A binder for this site on a bacterial helix-turn-helix protein faced a mixed chemical problem. An aromatic ring and prolines lay among acidic, basic and neutral polar side chains, so any surface that covered the nonpolar groups also had to accommodate neighbours that prefer water.

Target sequence: MRQTQSSTQWRAMPFPEQLFSLRKARNLSQKALAEMVKVHVTQIQRYETGQIQPNLAVLKRLAIALNVSADTLIFDEHERAPKDEGVRLILQALDEFTPEELATVKNVLQGLVLQHQARRWANAS

The starting design, a 67-residue minibinder, met the site with two helices: SPMIRRPIRALEIMIAQKRQNIRMLESLIAKGKGDIPKIKRALAQTKSYLKNDQDDHAFFKRALAAQ

Predicted structure:
Amino acid sequence: MRQTQSSTQWRAMPFPEQLFSLRKARNLSQKALAEMVKVHVTQIQRYETGQIQPNLAVLKRLAIALNVSADTLIFDEHERAPKDEGVRLILQALDEFTPEELATVKNVLQGLVLQHQARRWANAS
Amino acid sequence: SPMIRRPIRALEIMIAQKRQNIRMLESLIAKGKGDIPKIKRALAQTKSYLKNDQDDHAFFKRALAAQ
Repeated sequence: MRQTQSSTQWRAMPFPEQLFSLRKARNLSQKALAEMVKVHVTQIQRYETGQIQPNLAVLKRLAIALNVSADTLIFDEHERAPKDEGVRLILQALDEFTPEELATVKNVLQGLVLQHQARRWANAS
Repeated sequence: SPMIRRPIRALEIMIAQKRQNIRMLESLIAKGKGDIPKIKRALAQTKSYLKNDQDDHAFFKRALAAQ
């Protein structure tokens, strides 16, 4: 039987890239995140470069600080995408845009999605 | 390493966008156009976030060079 198909949404991201992405989505410096989770900034740096992994206690504090569920940080299934809560929040802010502004944002995002997909197709050959 | 190269690429895009926004906000201030106090607050915030992106970029560039 064919497996569940979700490969068209997101590539699986390792924890370091997921941590980086969630931190940047909240406009936090590495130092600010380190202060929120009570670790030294070099620990955040090592997490984001893959040199070490957080223990469970730190992982819980990261999930709280970044306002995500712990499974968003720790998923390990291939092609499983995290919830796109950050995208949802941005889309809610766009409710105040004019139709012309929304069309511009949509076109730019569509172009970036196509560019990403095309790179994946070219690398697969 | 993709876990270092991808953040670098993302940061370069974020930096370019924030620089463009800063130029636009500075132009509005220079022309006296709009709610100047609000525009100045947005400018200061964008500059702060740009510095964070630049610090991150320097960090990841150093991390890449150490490989």

Every structure and every effect on binding described here was predicted by computation, and none was measured. Each variant carried one or two swaps in the parent, meaning the best binder up to that point.

## Variant 1: Y49F

Binder Y49, on helix 2, rested against target N27. Swapping it for phenylalanine was predicted to be neutral, and the parent was kept. F49 still lay against N27, although binder M3 lost its contact with target E17. The tyrosine hydroxyl apparently contributed little here.

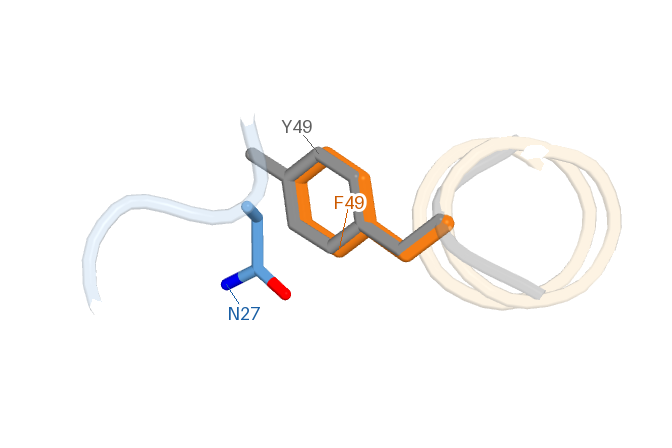
Y49F beside target N27, with the old side chain in gray, the new one in orange and the target in blue. Only one of the repeated predictions is pictured each time, with dashes for its possible hydrogen bonds; some don't hold up in repeat predictions, and the text doesn't count them.

## Variant 2: L11V+F59E

Binder L11, on helix 1, touched target F20, while F59, on helix 2, covered target Q45 and T49. Predicted binding was weaker with these swaps, and they were dropped. The variant could not be placed reliably on the target. Valine shortens a nonpolar side chain and glutamate replaces a ring with a charge, so either could have spoiled the packing.

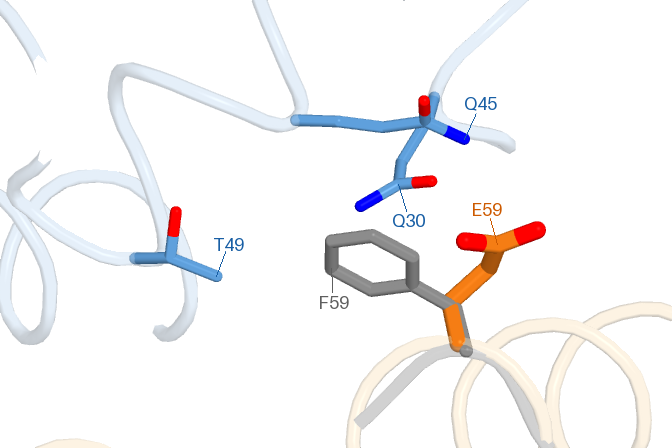
F59E with target Q30, Q45 and T49.

## Variant 3: R6N+D56Y

Both original residues formed salt bridges, binder R6 on helix 1 with target E17, and binder D56 on helix 2 with target R23 and K24. The pair of swaps was predicted to impair binding, so the parent stayed. No dependable arrangement of the complex emerged. Lost charge pairing was a plausible cause, though the two swaps could not be judged separately.

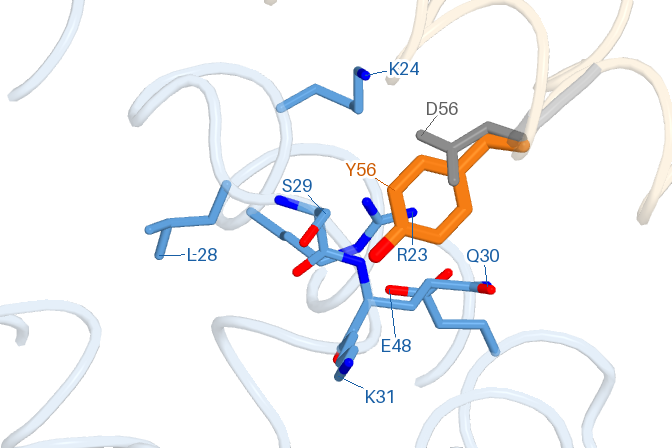
D56Y among target residues including R23, K24 and Q30.

## Variant 4: M3N+D56Y

Binder M3, early in helix 1, lay against target P16 and E17, and D56 paired with target R23 and K24. The modelled interaction got weaker, and neither swap was kept. The binder's position became uncertain. Sharing D56Y with the previous variant cast suspicion on that swap, but a short, polar asparagine might also have covered the target's proline poorly.

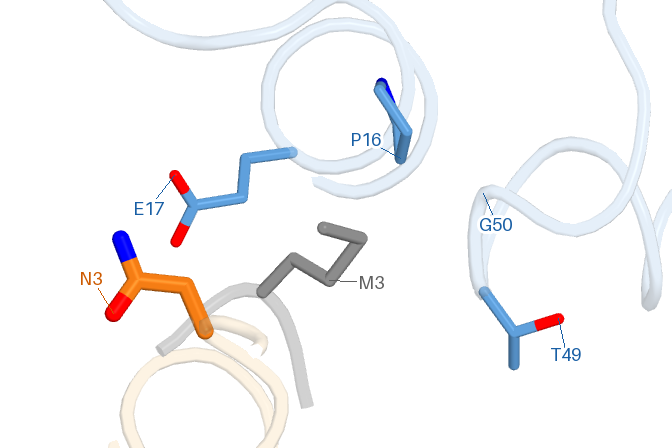
M3N near target P16, E17, T49 and G50.

## Variant 5: A10I+D56A

Binder A10, on helix 1, only grazed target F20, whereas D56 engaged the target's basic pair, R23 and K24. This combination was predicted to diminish binding and was set aside. Its contacts could not be read with confidence. Alanine removed the negative charge without adding bulk, which suggested that the charge mattered, although crowding by isoleucine remained possible.

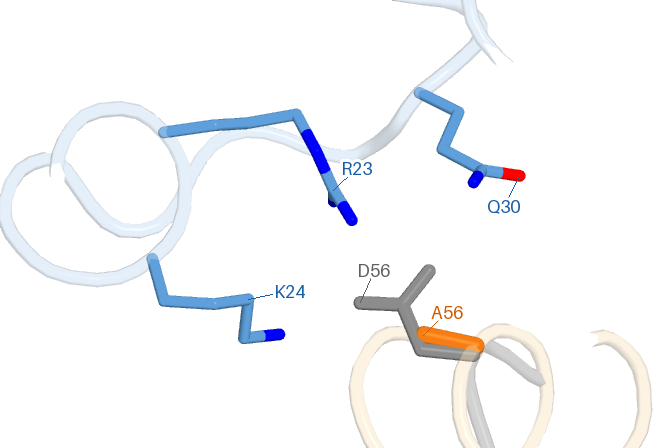
D56A facing target R23, K24 and Q30.

## Variant 6: R6V+N52D

Binder R6 formed a salt bridge with target E17, and N52, on helix 2, sat against target S29. Predicted binding was essentially unchanged, leaving the parent in place. V6 touched target E100, D52 only brushed target K24, N27 and S29, and binder M3 lost contact with E17. The R6 salt bridge thus seemed dispensable, unless the new residues compensated for it. Exposed ion pairs often contribute little because water solvates the separate charges well.

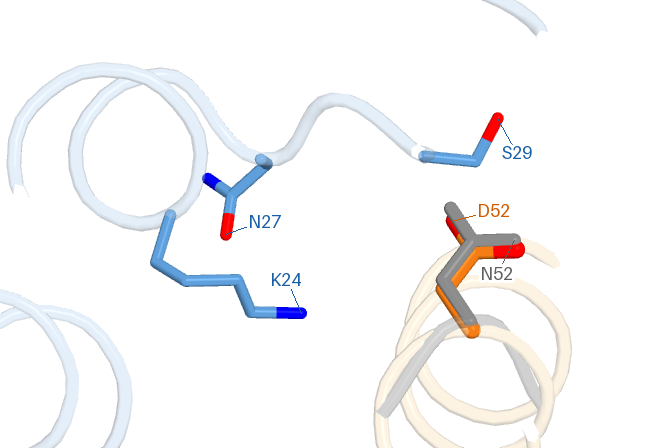
N52D alongside target K24, N27 and S29.

## Variant 7: D53E

On helix 2, binder D53 made a salt bridge with target K24. Lengthening it to glutamate was predicted to be deleterious, and aspartate was retained. The model gave no trustworthy placement for the variant. Because glutamate keeps the charge and adds only a methylene group, the likely problem was the position of the carboxylate.

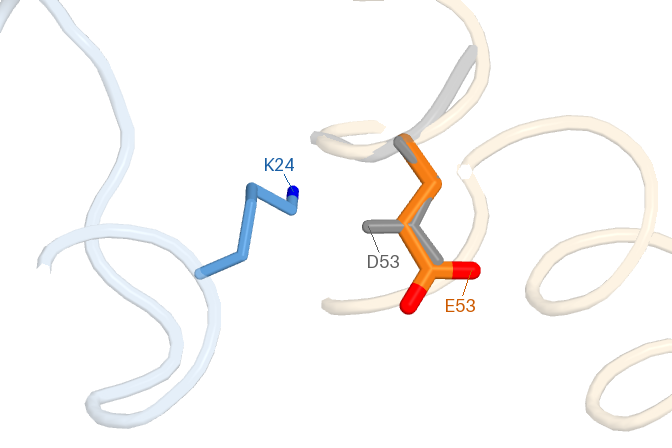
D53E next to target K24.

## Variant 8: P7M

Binder P7, in helix 1, leaned on target F20. Methionine here was predicted to improve binding, and this variant became the parent. M7 reached target P16 and E17 as well as F20, and elsewhere binder D35 gained a contact with target W121. The long, flexible side chain probably covered the nonpolar patch more fully. Removing proline, which lacks a backbone amide hydrogen, may also have helped the helix.

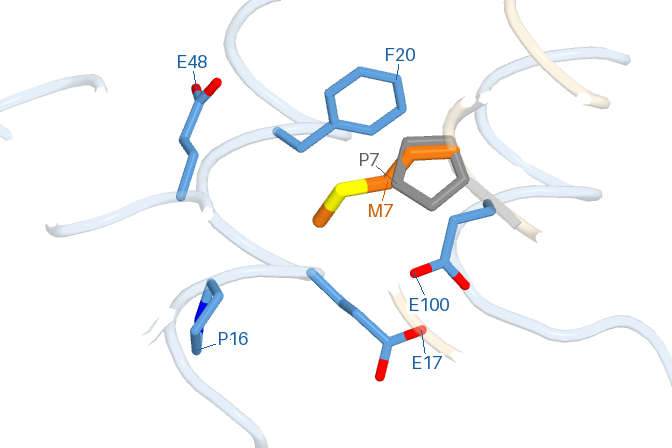
P7M with target residues including P16, E17 and F20.

## Variant 9: D53E

The swap of binder D53, the partner of target K24, was repeated in the parent carrying M7. Again the modelled interaction got weaker, and the swap was discarded. The bound arrangement was once more unresolved. Broader packing on helix 1 evidently did not make the longer acid acceptable on helix 2.

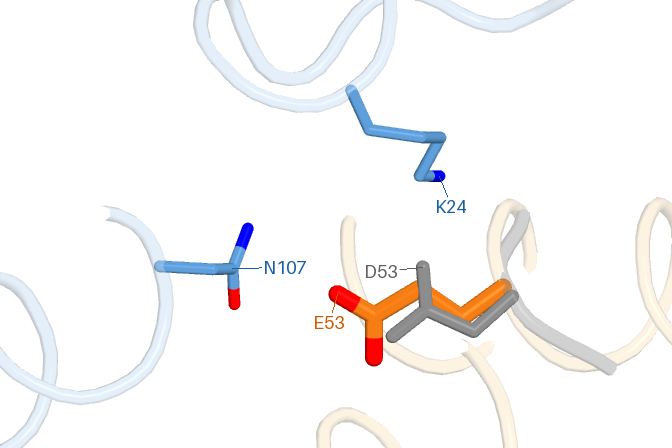
D53E with target K24 and N107.

## Variant 10: D56A

Here binder D56, which bridged target R23 and K24, was changed on its own. Predicted binding was far weaker, so the parent stood. Although the variant had no reliable docked position, the single swap showed that this residue mattered in its own right. A carboxylate set against two adjacent positive side chains probably anchored helix 2.

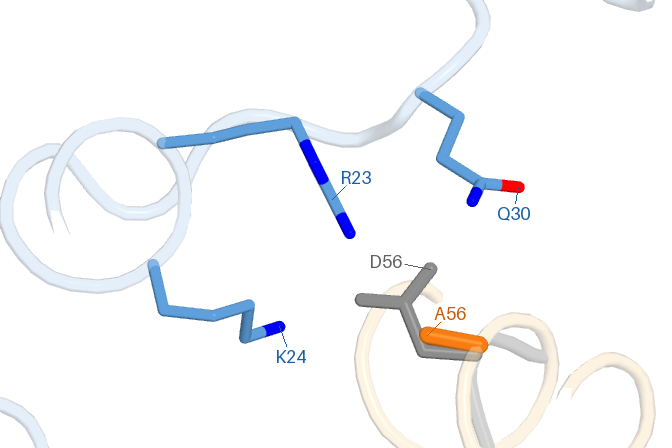
D56A opposite target R23, K24 and Q30.

## Variant 11: Q20R+Y49F

Binder Q20, on helix 1, made only glancing contact with target Q115, and Y49 lay on target N27. Together the swaps were predicted to boost binding, and both entered the parent. R20 had no consistent target partner, while F49 kept the contact with N27. Y49F alone had been neutral in an earlier parent, which hinted at a role for R20 or the combination, but the contacts did not explain the gain.

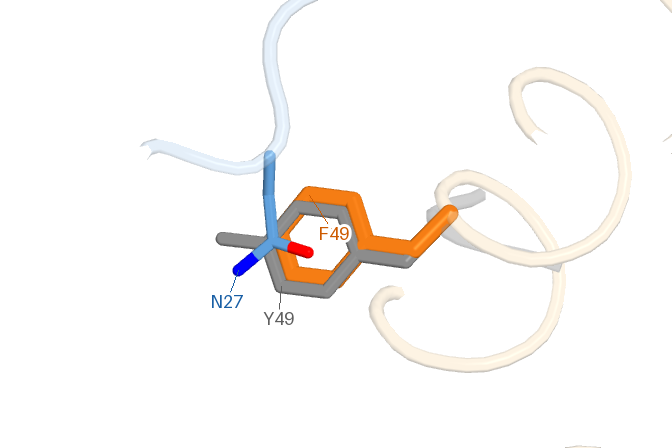
Y49F against target N27.

## Variant 12: M7R+F49V

Binder M7 spanned target P16, E17 and F20, and F49 touched target N27. The modelled interaction got much weaker, and the variant was abandoned. R7 still met F20 and hydrogen-bonded to the backbone of target P16 and E48, while V49 stayed on N27. Binder N52 gained a hydrogen bond to the N27 backbone, but binder M14 lost target K24. Burying a charge, losing a ring, or both may have outweighed the new hydrogen bonds.

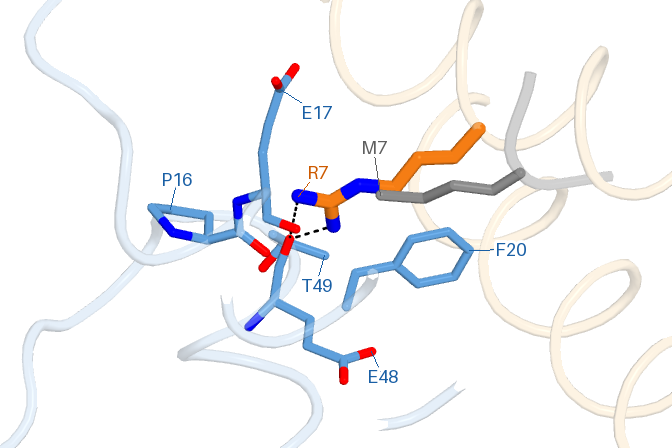
M7R amid target P16, E17, F20, E48 and T49.

## Variant 13: K18R

Binder K18, on helix 1, scarcely reached target N27. Arginine was predicted to be beneficial and was carried forward. R18 formed a hydrogen bond to N27. Since the charge was unchanged, the gain probably came from the longer reach and additional donors of the guanidinium group.

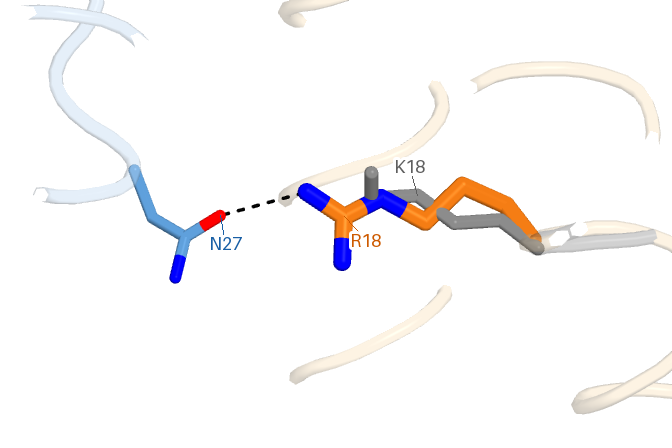
K18R near target N27.

## Variant 14: R6H+D56I

These swaps replaced binder R6, paired with target E17, and binder D56, paired with target R23 and K24. They were predicted to impair binding severely and were not kept. No credible geometry was obtained for the complex. Isoleucine offers basic residues no countercharge, so the result agreed with D56A, though histidine could have added to the loss.

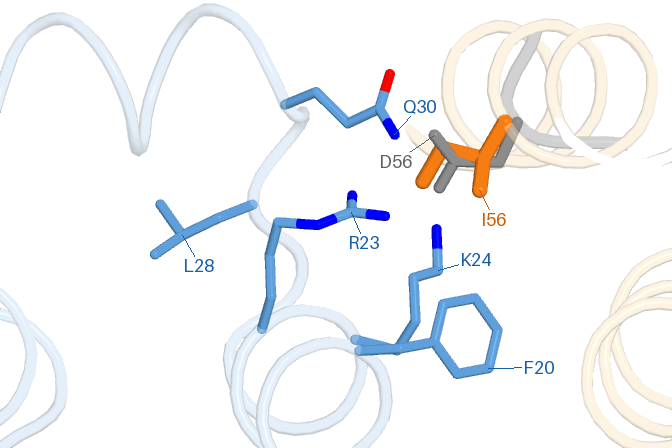
D56I surrounded by target F20, R23, K24, L28 and Q30.

## Variant 15: F60H

In this parent, binder F60 on helix 2 nestled against target F20, E48 and T49. With histidine, predicted binding was much weaker, and phenylalanine stayed. The new contacts were too uncertain to interpret. Histidine is aromatic but smaller and more polar, which suggested that the spot beside F20 called for a hydrophobic ring.

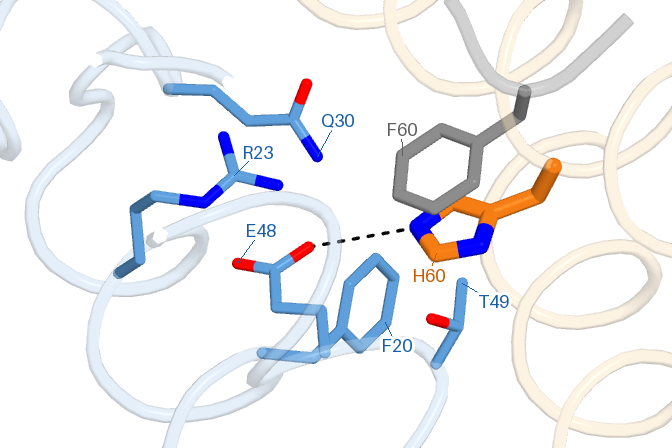
F60H with target residues including F20, E48 and T49.

## Variant 16: N52Y+D56Y

Binder N52 touched target S29, and D56, one helical turn along, held target R23 and K24. The two tyrosines were predicted to diminish binding sharply, so the parent was unchanged. Where the variant sat remained unclear. Losing the D56 carboxylate could have sufficed, and two bulky rings may also have crowded the interface.

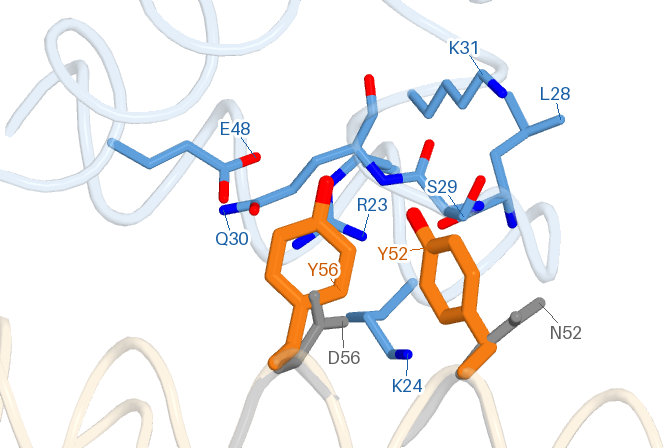
N52Y+D56Y near target residues including R23, K24 and S29.

## Variant 17: I13T+A63H

Binder I13, on helix 1, had no persistent contact with the target, and A63, late in helix 2, just skimmed target T49. The modelled interaction got stronger, making this the new parent. T13 likewise lacked a steady partner, but H63 settled against T49, as did binder I4. Fuller packing around that threonine was a reasonable explanation, although neither swap was tested alone.

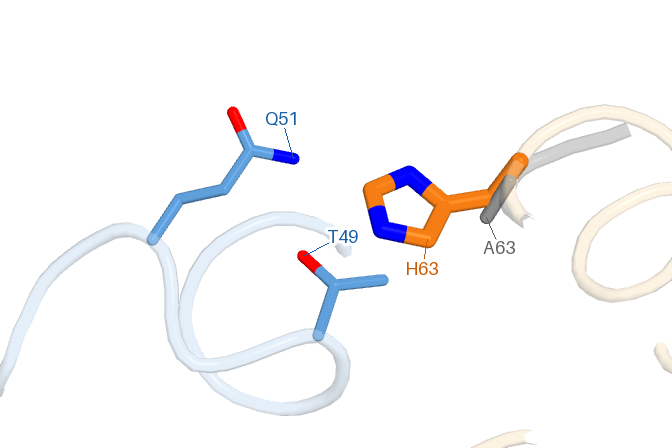
A63H beside target T49 and Q51.

## Variant 18: M7R

Binder M7, lying across target P16, E17 and F20, was now swapped by itself. Arginine was predicted to be strongly deleterious, and methionine was kept. R7 again touched F20 and hydrogen-bonded to the backbone of target P16 and E48. However, the binder shifted, and its M3, L11 and F60 lost contact with target P14, K24 and E48, respectively. Satisfying the charged group seemed to cost packing elsewhere, so M7R alone could have accounted for the loss in variant 12.

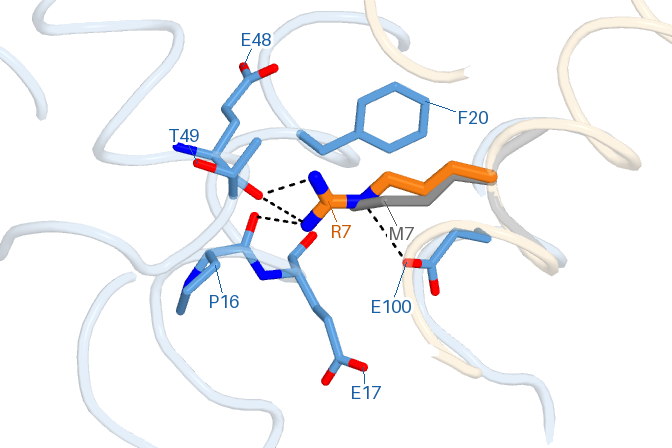
M7R with target residues including P16, F20 and E48.

## What this target wants from a binder

The best design was variant 17, which carried P7M+I13T+K18R+Q20R+Y49F+A63H. Its predicted binding was far stronger than that of the starting design, and its interface was modelled with confidence.

Final sequence: SPMIRRMIRALETMIAQRRRNIRMLESLIAKGKGDIPKIKRALAQTKSFLKNDQDDHAFFKRHLAAQ

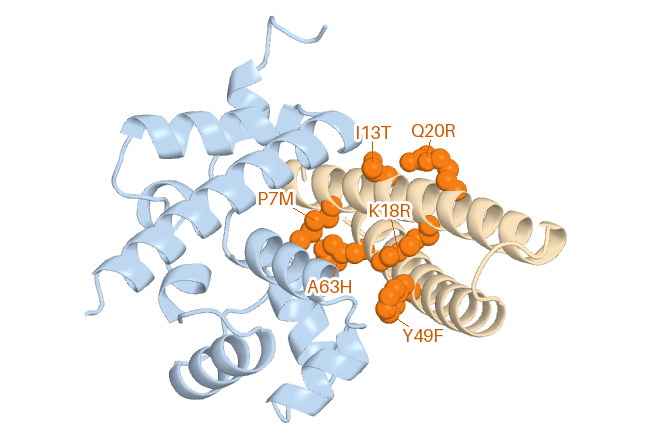
The whole final complex, with the target in pale blue, the binder in pale orange and the side chains that differ from the start as orange spheres.

The predictions favored short acidic side chains at binder positions 53 and 56, with D53 facing target K24 and D56 facing both R23 and K24. Next to this charge pairing, they favored hydrophobic cover for target F20, supplied by a flexible methionine at binder position 7 and a phenylalanine at 60. Binder L11 and F59 extended that packing, although they were only tested together.

At the edges, the favored design offered target N27 a long hydrogen-bond donor, R18, and target T49 a larger neighbour, H63, whose separate contribution remained uncertain. Binder position 49 accepted either tyrosine or phenylalanine, and positions 6 and 52 tolerated one joint change.

The predictions argued against removing the charge at binder position 56, lengthening the acid at 53, putting a polar ring at 60 or placing arginine at 7. Extra hydrogen bonds were not favored when they came at the expense of existing packing.